# Fitting an antibody to a sigma-70 region 2 domain protein

A phenylalanine near the target's N-terminus nestles between the heavy and light chains of the starting antibody Fv. The target is an RNA polymerase sigma-70 region 2 domain-containing protein from Eubacterium sp. An11. All structures and binding outcomes here are computed predictions, not measurements.

Target sequence: MSLYMKGFITILQMGRKTMKDVQIIELFWQRDETALTEVENKYANYCFAIVWKILMNREDSEECVNNTWLAAWSTIPPKRPSILSNFLGRITRKFAISNLRKNTRTKGRICI

Starting antibody: VH: QVQLQQSGPELVRPGASVKMSCKASGYTFTDYPMHWVKQRPGQALEWIGMINPDDGQTTLNQKFRGKATLNVDKSSNTAYMQLSSLTSEDSAVYYCARGVTILKYWGQGTTLTVSS VL: DIQMTQSPASLSASVGETVTITCRASENIGKKLTWYQQKQGKSPQLLVYNADNLAEGVPSRFSGSGSGTQFSLKINSLQPEDFGGYFCQHYSSSPSTFGGGTKLEVK

The two are predicted to dock like this:
Amino acid sequence: MSLYMKGFITILQMGRKTMKDVQIIELFWQRDETALTEVENKYANYCFAIVWKILMNREDSEECVNNTWLAAWSTIPPKRPSILSNFLGRITRKFAISNLRKNTRTKGRICI
Amino acid sequence: QVQLQQSGPELVRPGASVKMSCKASGYTFTDYPMHWVKQRPGQALEWIGMINPDDGQTTLNQKFRGKATLNVDKSSNTAYMQLSSLTSEDSAVYYCARGVTILKYWGQGTTLTVSS
Amino acid sequence: DIQMTQSPASLSASVGETVTITCRASENIGKKLTWYQQKQGKSPQLLVYNADNLAEGVPSRFSGSGSGTQFSLKINSLQPEDFGGYFCQHYSSSPSTFGGGTKLEVK
């Protein structure tokens, strides 16, 4: 049983694999922290795949994905994405590119 | 704009059943749960339960198991609540309300009177 | 079930006064609490969510506060339209429950 099976929403959604995007966005707007659990449950593999293709490093990719959730928390509200997956993908890609650029000082150089 | 239009008042006898409706407009009906709330004068409001219109899944307050049955009709954007084995304790105003967790949009209420 | 104890049950005040209504939860609900206004014969209207966030369109003279088990709704400088009923509700777990309500009357 996931640690996230506690709140009112988790109990009400117990028979479902994932929550609808519009409901996840509403949880963000309501400042309900279960938004982070639900967005991770639905989109972690999607965001990880994006970052992995750029970084090919598990720990760095997981960090970028976690930062994506925190950035979503800070920007929704006031943002209300029409396509949540595109919004999250853009954020996660931005973190991956930023991470790649930092690593050119210590591990190698940015490819042209 | 979001609107919830409930069916009109009901006067019924003890032991009967009643089915009341809540027609939604101004949003995608299947995107949000619909909740039902009971209000008797002089008492706190009571949460009856909710239904997710997308798949028909319901969650009921244990106090209302066997009393209330929640349904939706996606084609008409209408939520329904049936109350069975009516007693005078069921006389109340019943509200539908839309929300994931907080109830921002409320219907106007349906008054149910159970009288011999 | 989580019990919500609301006080006072009735309150008289004059226009321009400041009043405070309280709700206490029987167990920790974090900040998962809403406040509603209900005028006689009308459906509830959302005032505050997440304990201290004003709903859109609600005047800034309303404020919510609290976390855990103790919560307050404060109304500064009462206006004639503020008289009516007030309820809290938690949404921390199932079933959601409501406070017993406060009737705010003009003195």
């Amino acid at each position: 049983m996931s640690l996230y099976m506690k709140g009112f929403i988790t109990i009400l959604q117990m028979g479902r694999k994932t929550m609808k995007d519009v409901q996840i966005i509403e949880l963000f707007w309501q400042r309900d922290e279960t938004a982070l659990t639900e967005v991770e449950n639905k989109y972690a593999n999607y965001c990880f795949a994006i970052v992995w293709k750029i970084l090919m490093n598990r720990e760095d990719s997981e960090e970028c994905v976690n930062n994506t959730w925190l950035a979503a928390w800070s920007t929704i509200p006031p943002k209300r994405p029409s396509i949540l997956s595109n919004f999250l993908g853009r954020i996660t890609r931005k973190f991956a590119i930023s991470n790649l650029r930092k690593n050119t000082r210590t591990k190698g150089r940015i490819c042209i | 704009q979001v609107q919830l239009q409930q069916s009109g008042p009901e006067l019924v006898r003890p032991g009967a059943s009643v089915k009341m409706s809540c027609k939604a407009s101004g949003y995608t009906f299947t995107d949000y749960p619909m909740h039902w709330v009971k209000q008797r004068p002089g008492q706190a409001l009571e949460w009856i339960g909710m239904i997710n219109p997308d798949d028909g899944q319901t969650t009921l307050n244990q106090k209302f198991r066997g009393k209330a049955t929640l349904n939706v009709d996606k084609s008409s954007n209408t939520a329904y609540m049936q109350l069975s084995s009516l007693t005078s304790e069921d006389s109340a105003v019943y509200y539908c309300a839309r929300g994931v967790t907080i109830l921002k949009y409320w219907g106007q209420g349906t008054t149910l009177t159970v009288s011999s | 079930d989580i019990q919500m104890t609301q006080s006072p049950a009735s309150l008289s005040a004059s226009v321009g006064e400041t009043v405070t209504i309280t709700c206490r939860a029987s167990e920790n609900i974090g900040k998962k609490l809403t406040w509603y206004q209900q005028k006689q014969g009308k459906s509830p209207q959302l005032l505050v969510y997440n304990a201290d966030n004003l709903a859109e369109g609600v005047p800034s003279r309303f404020s919510g506060s609290g976390s855990g088990t103790q919560f307050s709704l404060k109304i500064n400088s009462l206006q004639p339209e503020d008289f009516g009923g007030y309820f809290c509700q938690h949404y921390s777990s199932s079933p959601s429950t409501f406070g017993g309500g406060t009737k705010l009357e003009v003195k």

Numbering is sequential along each chain. Antibody residues are marked heavy or light, and unmarked residues are the target's.

## Heavy N52R/I102V

Heavy Asn52 in CDR-H2 hydrogen-bonds to Arg16, and heavy Ile102 in CDR-H3 rests against Gln30. Does N52R/I102V improve predicted binding over the starting design?

Yes, and both mutations carry forward. Heavy Arg52 hydrogen-bonds to the backbone of Leu12 and Met14, perhaps offsetting the like charge of nearby Arg16. Heavy Val102 still meets Gln30. Neither can take the credit alone.

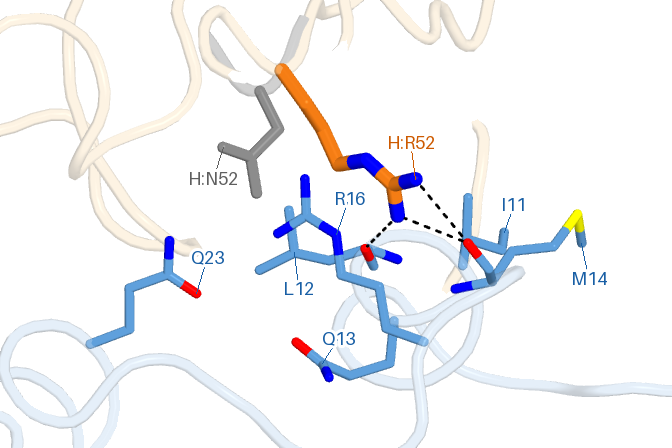
Heavy N52R near Leu12, Met14 and Arg16, with the old side chain gray, the new one orange and target residues blue. Each close-up shows one of several predicted models, with close polar atoms joined by dashes; the text goes by what most predictions agree on, which may be fewer bonds.

## Heavy V102I

Heavy Val102 lies against Gln30. Is V102I one to keep or toss?

Toss it, as predicted binding worsens. Isoleucine also touches Gln30, but heavy Arg52 loses its hydrogen bond to Met14. The extra bulk may nudge the interface out of place.

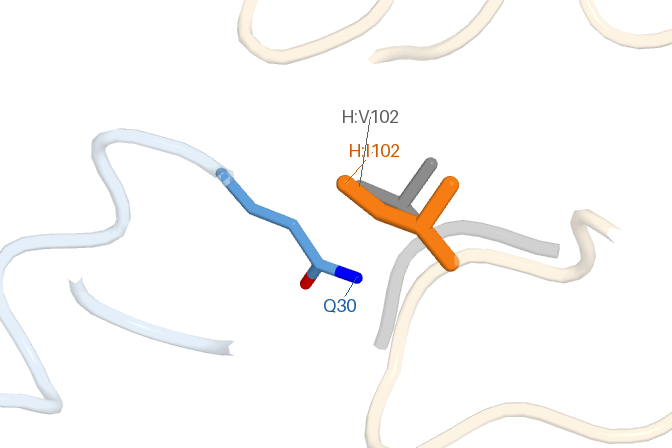
Heavy V102I beside Gln30.

## Heavy V100L

Heavy Val100 in CDR-H3 contacts Gln23, Glu26 and Leu27, and its backbone hydrogen-bonds to Glu26. Is V100L a stronger or weaker predicted binder than the best design so far?

Stronger, so it stays. Leucine gives up the hydrogen bond but keeps those neighbors and reaches Leu12, probably burying more nonpolar surface.

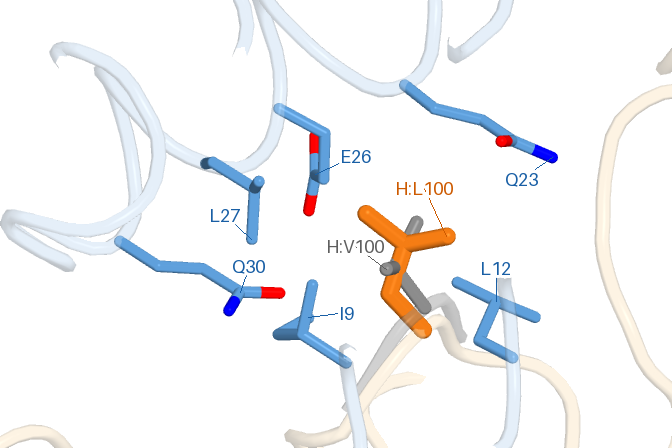
Heavy V100L among Leu12, Gln23, Glu26 and Leu27.

## Heavy Y32F/R52D/V102L

Heavy Tyr32 in CDR-H1 touches Glu26, heavy Arg52 holds the backbone of Leu12 and Met14, and heavy Val102 meets Gln30. What does Y32F/R52D/V102L do to target engagement?

Weaker engagement is predicted, and the mutant is dropped. Heavy Phe32 adds Val22 and heavy Leu102 keeps Gln30, but heavy Asp52 makes no lasting contact. Although its charge complements Arg16, aspartate cannot donate the backbone hydrogen bonds, which may contribute.

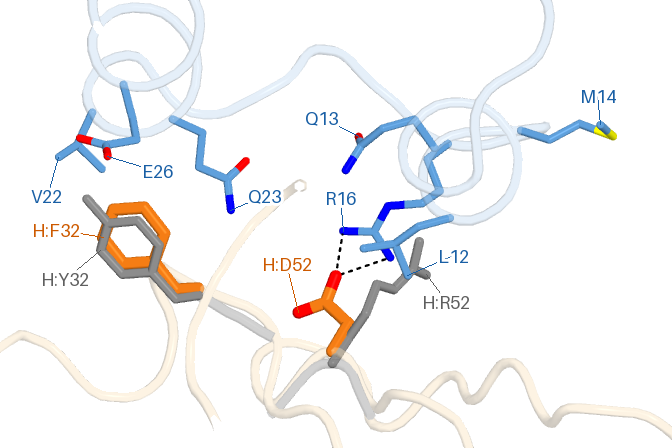
Heavy R52D and Y32F with Leu12, Met14, Arg16, Val22 and Glu26.

## Heavy T30V/D55L and light N50R

The backbone of heavy Thr30 hydrogen-bonds to Lys20, heavy Asp55 forms a salt bridge with Arg16, and light Asn50 grazes Gln30 and Arg31. What happens to binding with T30V/D55L/N50R?

It is predicted to get much weaker, with no reliable placement on the target, so all are discarded. Removing Arg16's partner and putting positive charge near Arg31 are both plausible causes.

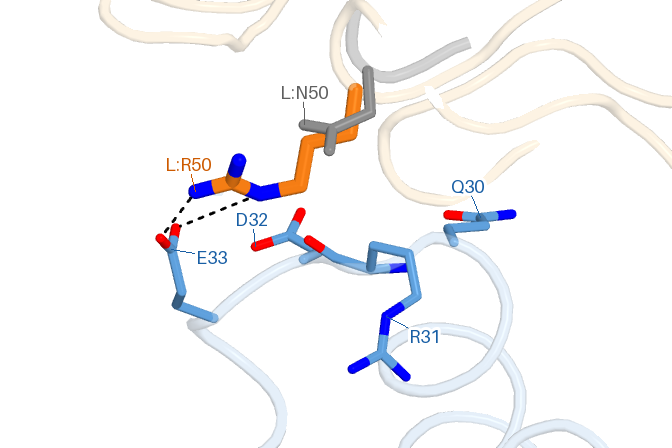
Light N50R near Gln30, Arg31, Asp32 and Glu33.

## Light Y49F

Light Tyr49, a framework residue, leans on Gln30 and hydrogen-bonds to the Trp29 backbone. Would Y49F tighten or loosen the modeled grip?

Tighten it, and the mutation is kept. The ring stays on Gln30 while the hydrogen bond disappears. The contacts do not explain the gain.

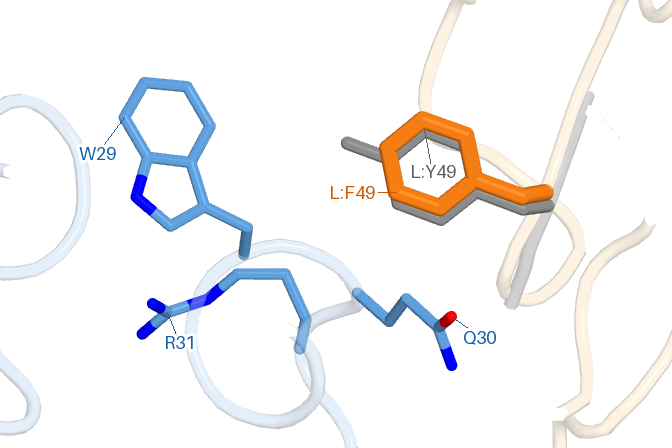
Light Y49F beside Trp29, Gln30 and Arg31.

## Heavy L100Y and light S94G

Heavy Leu100 sits among Leu12, Gln23, Glu26 and Leu27, while light Ser94 in CDR-L3 touches Phe8. Does L100Y/S94G improve on the best design so far?

No, predicted binding declines sharply, leaving no dependable pose, and neither is kept. Tyrosine may be too large for the space leucine fills, or glycine may make CDR-L3 too flexible.

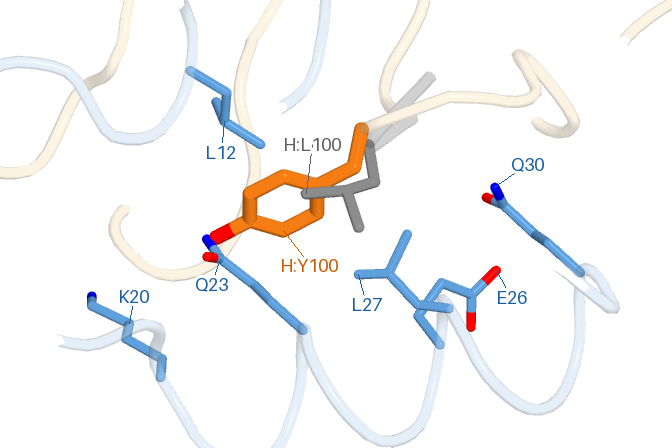
Heavy L100Y laid onto the earlier pose, with Leu12, Gln23, Glu26 and Leu27.

## Heavy Y32F and light K32Y/S93Q

Heavy Tyr32 touches Glu26, light Lys32 in CDR-L1 forms salt bridges with Asp32 and Glu33, and light Ser93 brushes Lys6, Gly7 and Phe8. Should Y32F/K32Y/S93Q be kept or tossed?

Kept, since predicted binding improves. Heavy Phe32 spreads over Val22, Gln23 and Glu26, light Tyr32 lies against Asp32 and hydrogen-bonds to it, and light Gln93 reaches Lys6. Broader packing may outweigh the lost salt bridges, though each mutation's share is unknown.

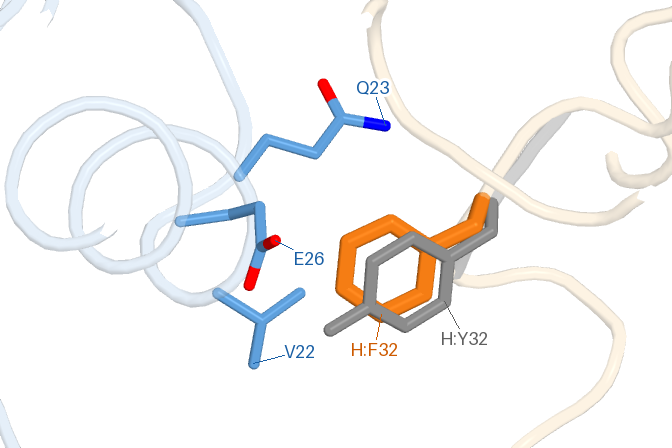
Heavy Y32F against Val22, Gln23 and Glu26.

## Light S92K

Light Ser92 in CDR-L3 only skims Lys6, Gly7 and Phe8. Is S92K predicted to bind more strongly or more weakly?

Neither. It is about on par, and serine stays. Lysine merely grazes Gly7 and Phe8, apparently finding no partner for its charge.

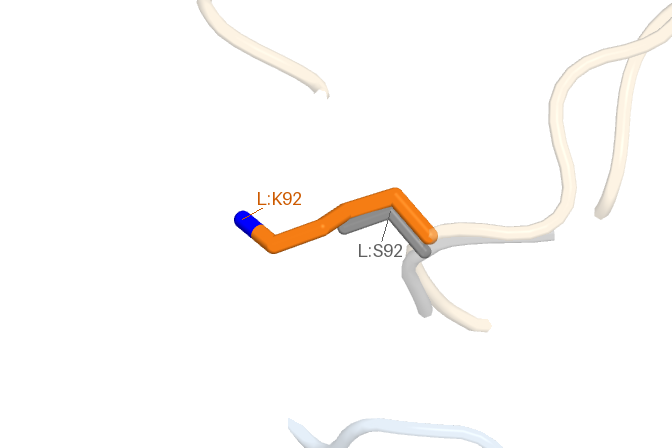
Light S92K, with no target residue close enough to draw.

## Heavy D54N/T59W and light Y91W

Heavy Asp54 forms salt bridges with Arg16 and Lys20, heavy Thr59 touches Ile11, and light Tyr91 meets Phe8. What consequence does D54N/T59W/Y91W have for engagement?

Far weaker engagement is expected, with no convincing complex, and the set is rejected. The lost charge or crowding by either tryptophan could be responsible.

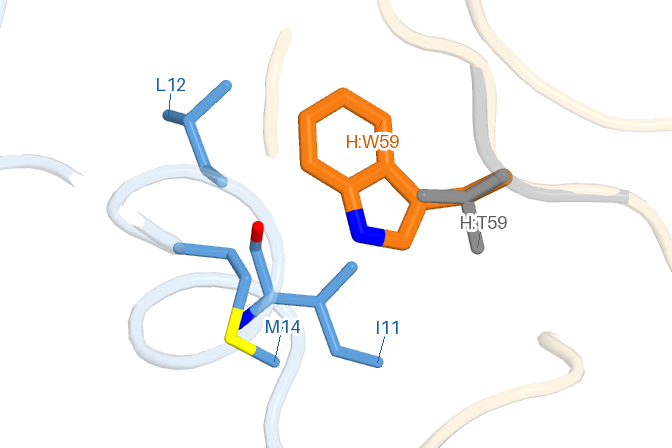
Heavy T59W laid onto the earlier pose, near Ile11, Leu12 and Met14.

## Light S92E

Light Ser92 still sits at the fringe of Lys6, Gly7 and Phe8. What happens if we go with S92E?

Very little. Predicted binding is roughly unchanged, so serine remains. Glutamate, like lysine, hardly reaches Gly7 and Phe8, suggesting that this side chain contributes little.

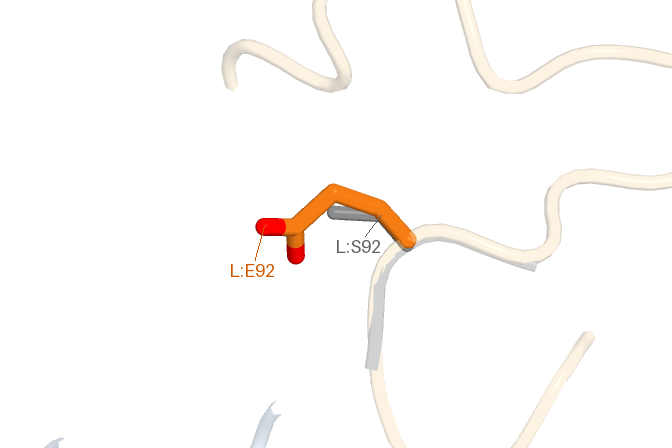
Light S92E, with no target residue near enough to show.

## Heavy D31I/T59I/K104N

Heavy Asp31 touches Val22 and makes a backbone hydrogen bond to Gln23. Heavy Thr59 meets Ile11, and heavy Lys104 pairs with Glu26 while lying near the like-charged Arg80. Would D31I/T59I/K104N tighten or loosen the predicted grip?

Loosen it greatly, leaving the pose uncertain, so none carries forward. Losing the Glu26 salt bridge may matter, but either isoleucine could also be at fault.

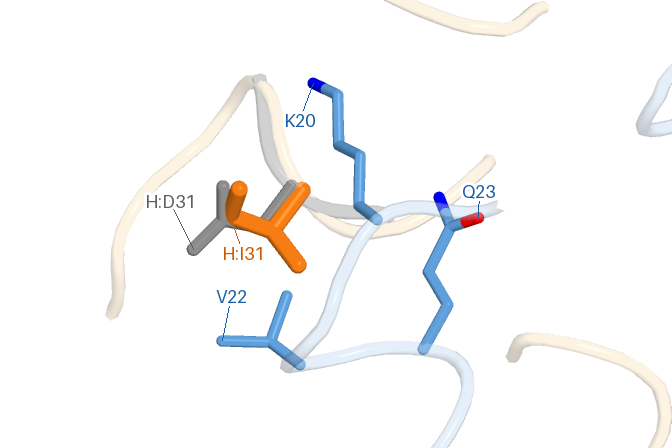
Heavy D31I laid onto the earlier pose, beside Lys20, Val22 and Gln23.

## Heavy R52K/V102I and light S96Y

Heavy Arg52 bonds to the Leu12 and Met14 backbone, heavy Val102 touches Gln30, and light Ser96 lies against Phe8. Does R52K/V102I/S96Y improve predicted binding?

No, it falls steeply, and the mutant is set aside. The antibody shifts, and neither heavy Lys52 nor light Tyr96 holds a stable contact, though heavy Ile102 keeps Gln30. Lysine may be unable to copy arginine's hydrogen bonding, tyrosine may crowd Phe8, and V102I was already unfavorable alone.

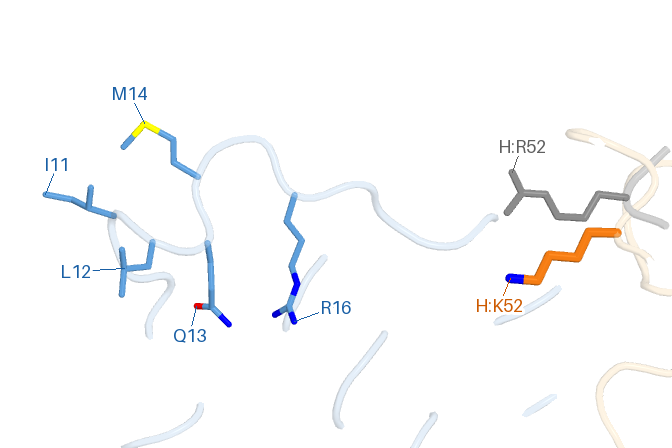
Heavy R52K near Leu12, Met14 and Arg16.

## Light N53D

Light Asn53 in CDR-L2 only just reaches Arg31. Is N53D one to keep or toss?

Either would do, as predicted binding is about the same, and asparagine is retained. Aspartate also just grazes Arg31, probably too loosely for the opposite charges to help.

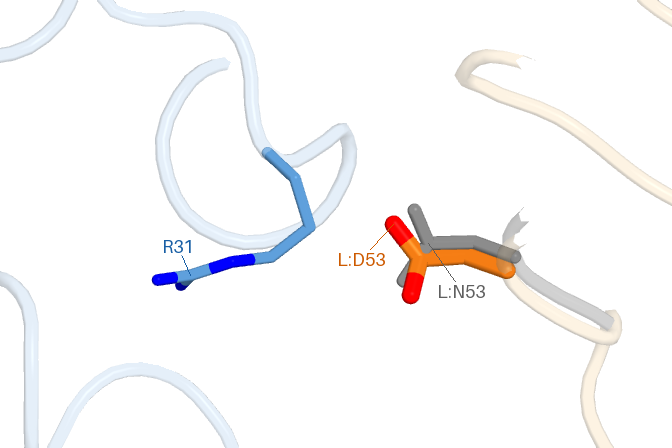
Light N53D near Arg31.

## Heavy T101E

Heavy Thr101 in CDR-H3 presses against Phe8 and hydrogen-bonds to Gln30. Is T101E a stronger or weaker predicted binder?

Much weaker, with no trustworthy pose, so threonine stays. A longer, charged side chain is probably hard to bury beside the Phe8 ring.

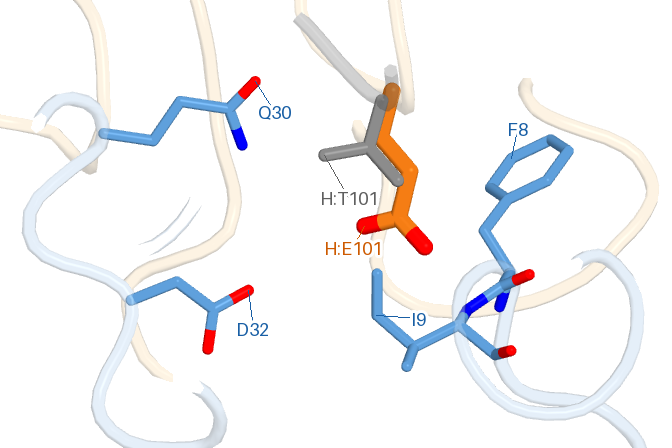
Heavy T101E laid onto the earlier pose, among Phe8, Ile9, Gln30 and Asp32.

## Heavy D55Q

Heavy Asp55 in CDR-H2 forms a salt bridge with Arg16. How does D55Q affect engagement?

Predicted engagement is far weaker, and aspartate is retained. Glutamine finds no steady partner, and light Gln93 and light Ser94 also lose hold of Lys6. The negative charge likely matters here, consistent with the mutant containing D55L.

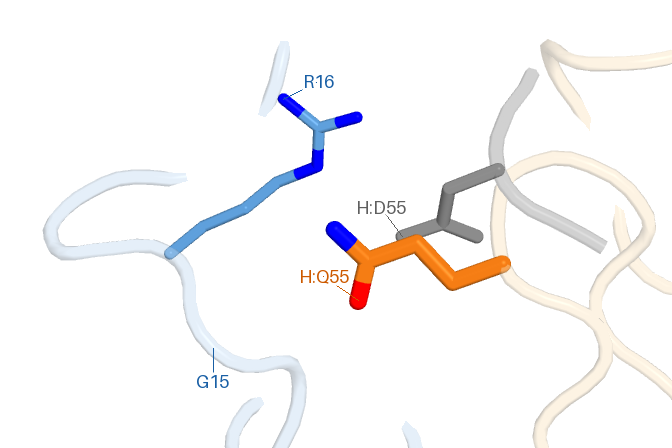
Heavy D55Q beside Gly15 and Arg16.

## Heavy F32S

Heavy Phe32 covers Val22, Gln23 and Glu26. What happens to binding with F32S?

It is predicted to weaken drastically, and no credible complex emerges, so phenylalanine stays. Serine is presumably too small to cover this helix face as an aromatic ring does.

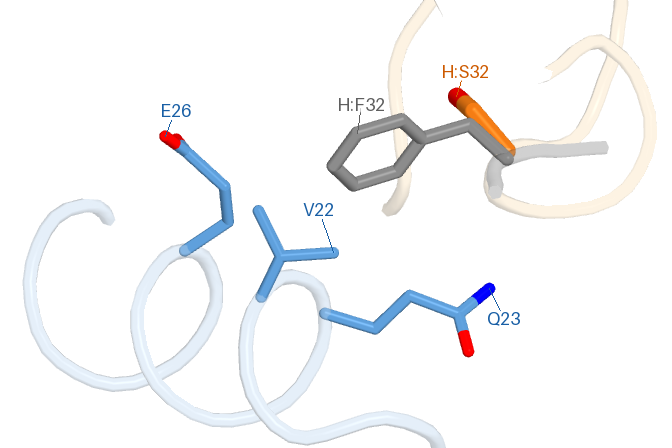
Heavy F32S beside Val22, Gln23 and Glu26.

## What this target wants from a binder

The best design overall carries heavy Y32F/N52R/V100L/I102V and light K32Y/Y49F/S93Q. It has a confidently modeled interface and is predicted to bind far better than the start.

Final antibody: VH: QVQLQQSGPELVRPGASVKMSCKASGYTFTDFPMHWVKQRPGQALEWIGMIRPDDGQTTLNQKFRGKATLNVDKSSNTAYMQLSSLTSEDSAVYYCARGLTVLKYWGQGTTLTVSS VL: DIQMTQSPASLSASVGETVTITCRASENIGKYLTWYQQKQGKSPQLLVFNADNLAEGVPSRFSGSGSGTQFSLKINSLQPEDFGGYFCQHYSQSPSTFGGGTKLEVK

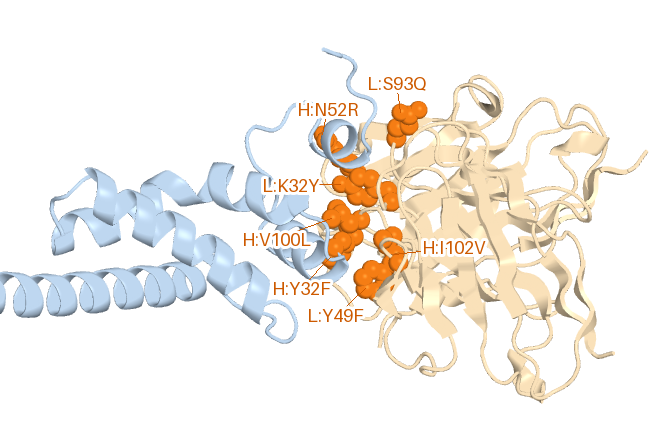
The whole final complex, with the target pale blue, the antibody pale orange and side chains that differ from the start as orange spheres.

The predictions favor a snug, uncharged pocket around Phe8, lined by heavy Trp47, Met50 and Thr101 and light Tyr91 and Ser96. Along the helix from Val22 to Gln30, they favor well-sized nonpolar side chains: an aromatic ring at heavy 32, leucine at heavy 100, valine at heavy 102 and phenylalanine at light 49.

Arg16 appears to need an acidic partner at heavy 55. The best design also offers it heavy Asp54, holds the nearby backbone with heavy Arg52, and pairs heavy Lys104 with Glu26, though these are tested only in combinations. Added charge at light 92 or light 53 makes little predicted difference.

The clearest changes to avoid are neutralizing heavy Asp55, putting glutamate at heavy 101, shrinking heavy Phe32 and enlarging heavy Val102. Bulkier aromatics at heavy 59, heavy 100, light 91 and light 96 also deserve caution, since each appears only in a combination predicted to bind far worse.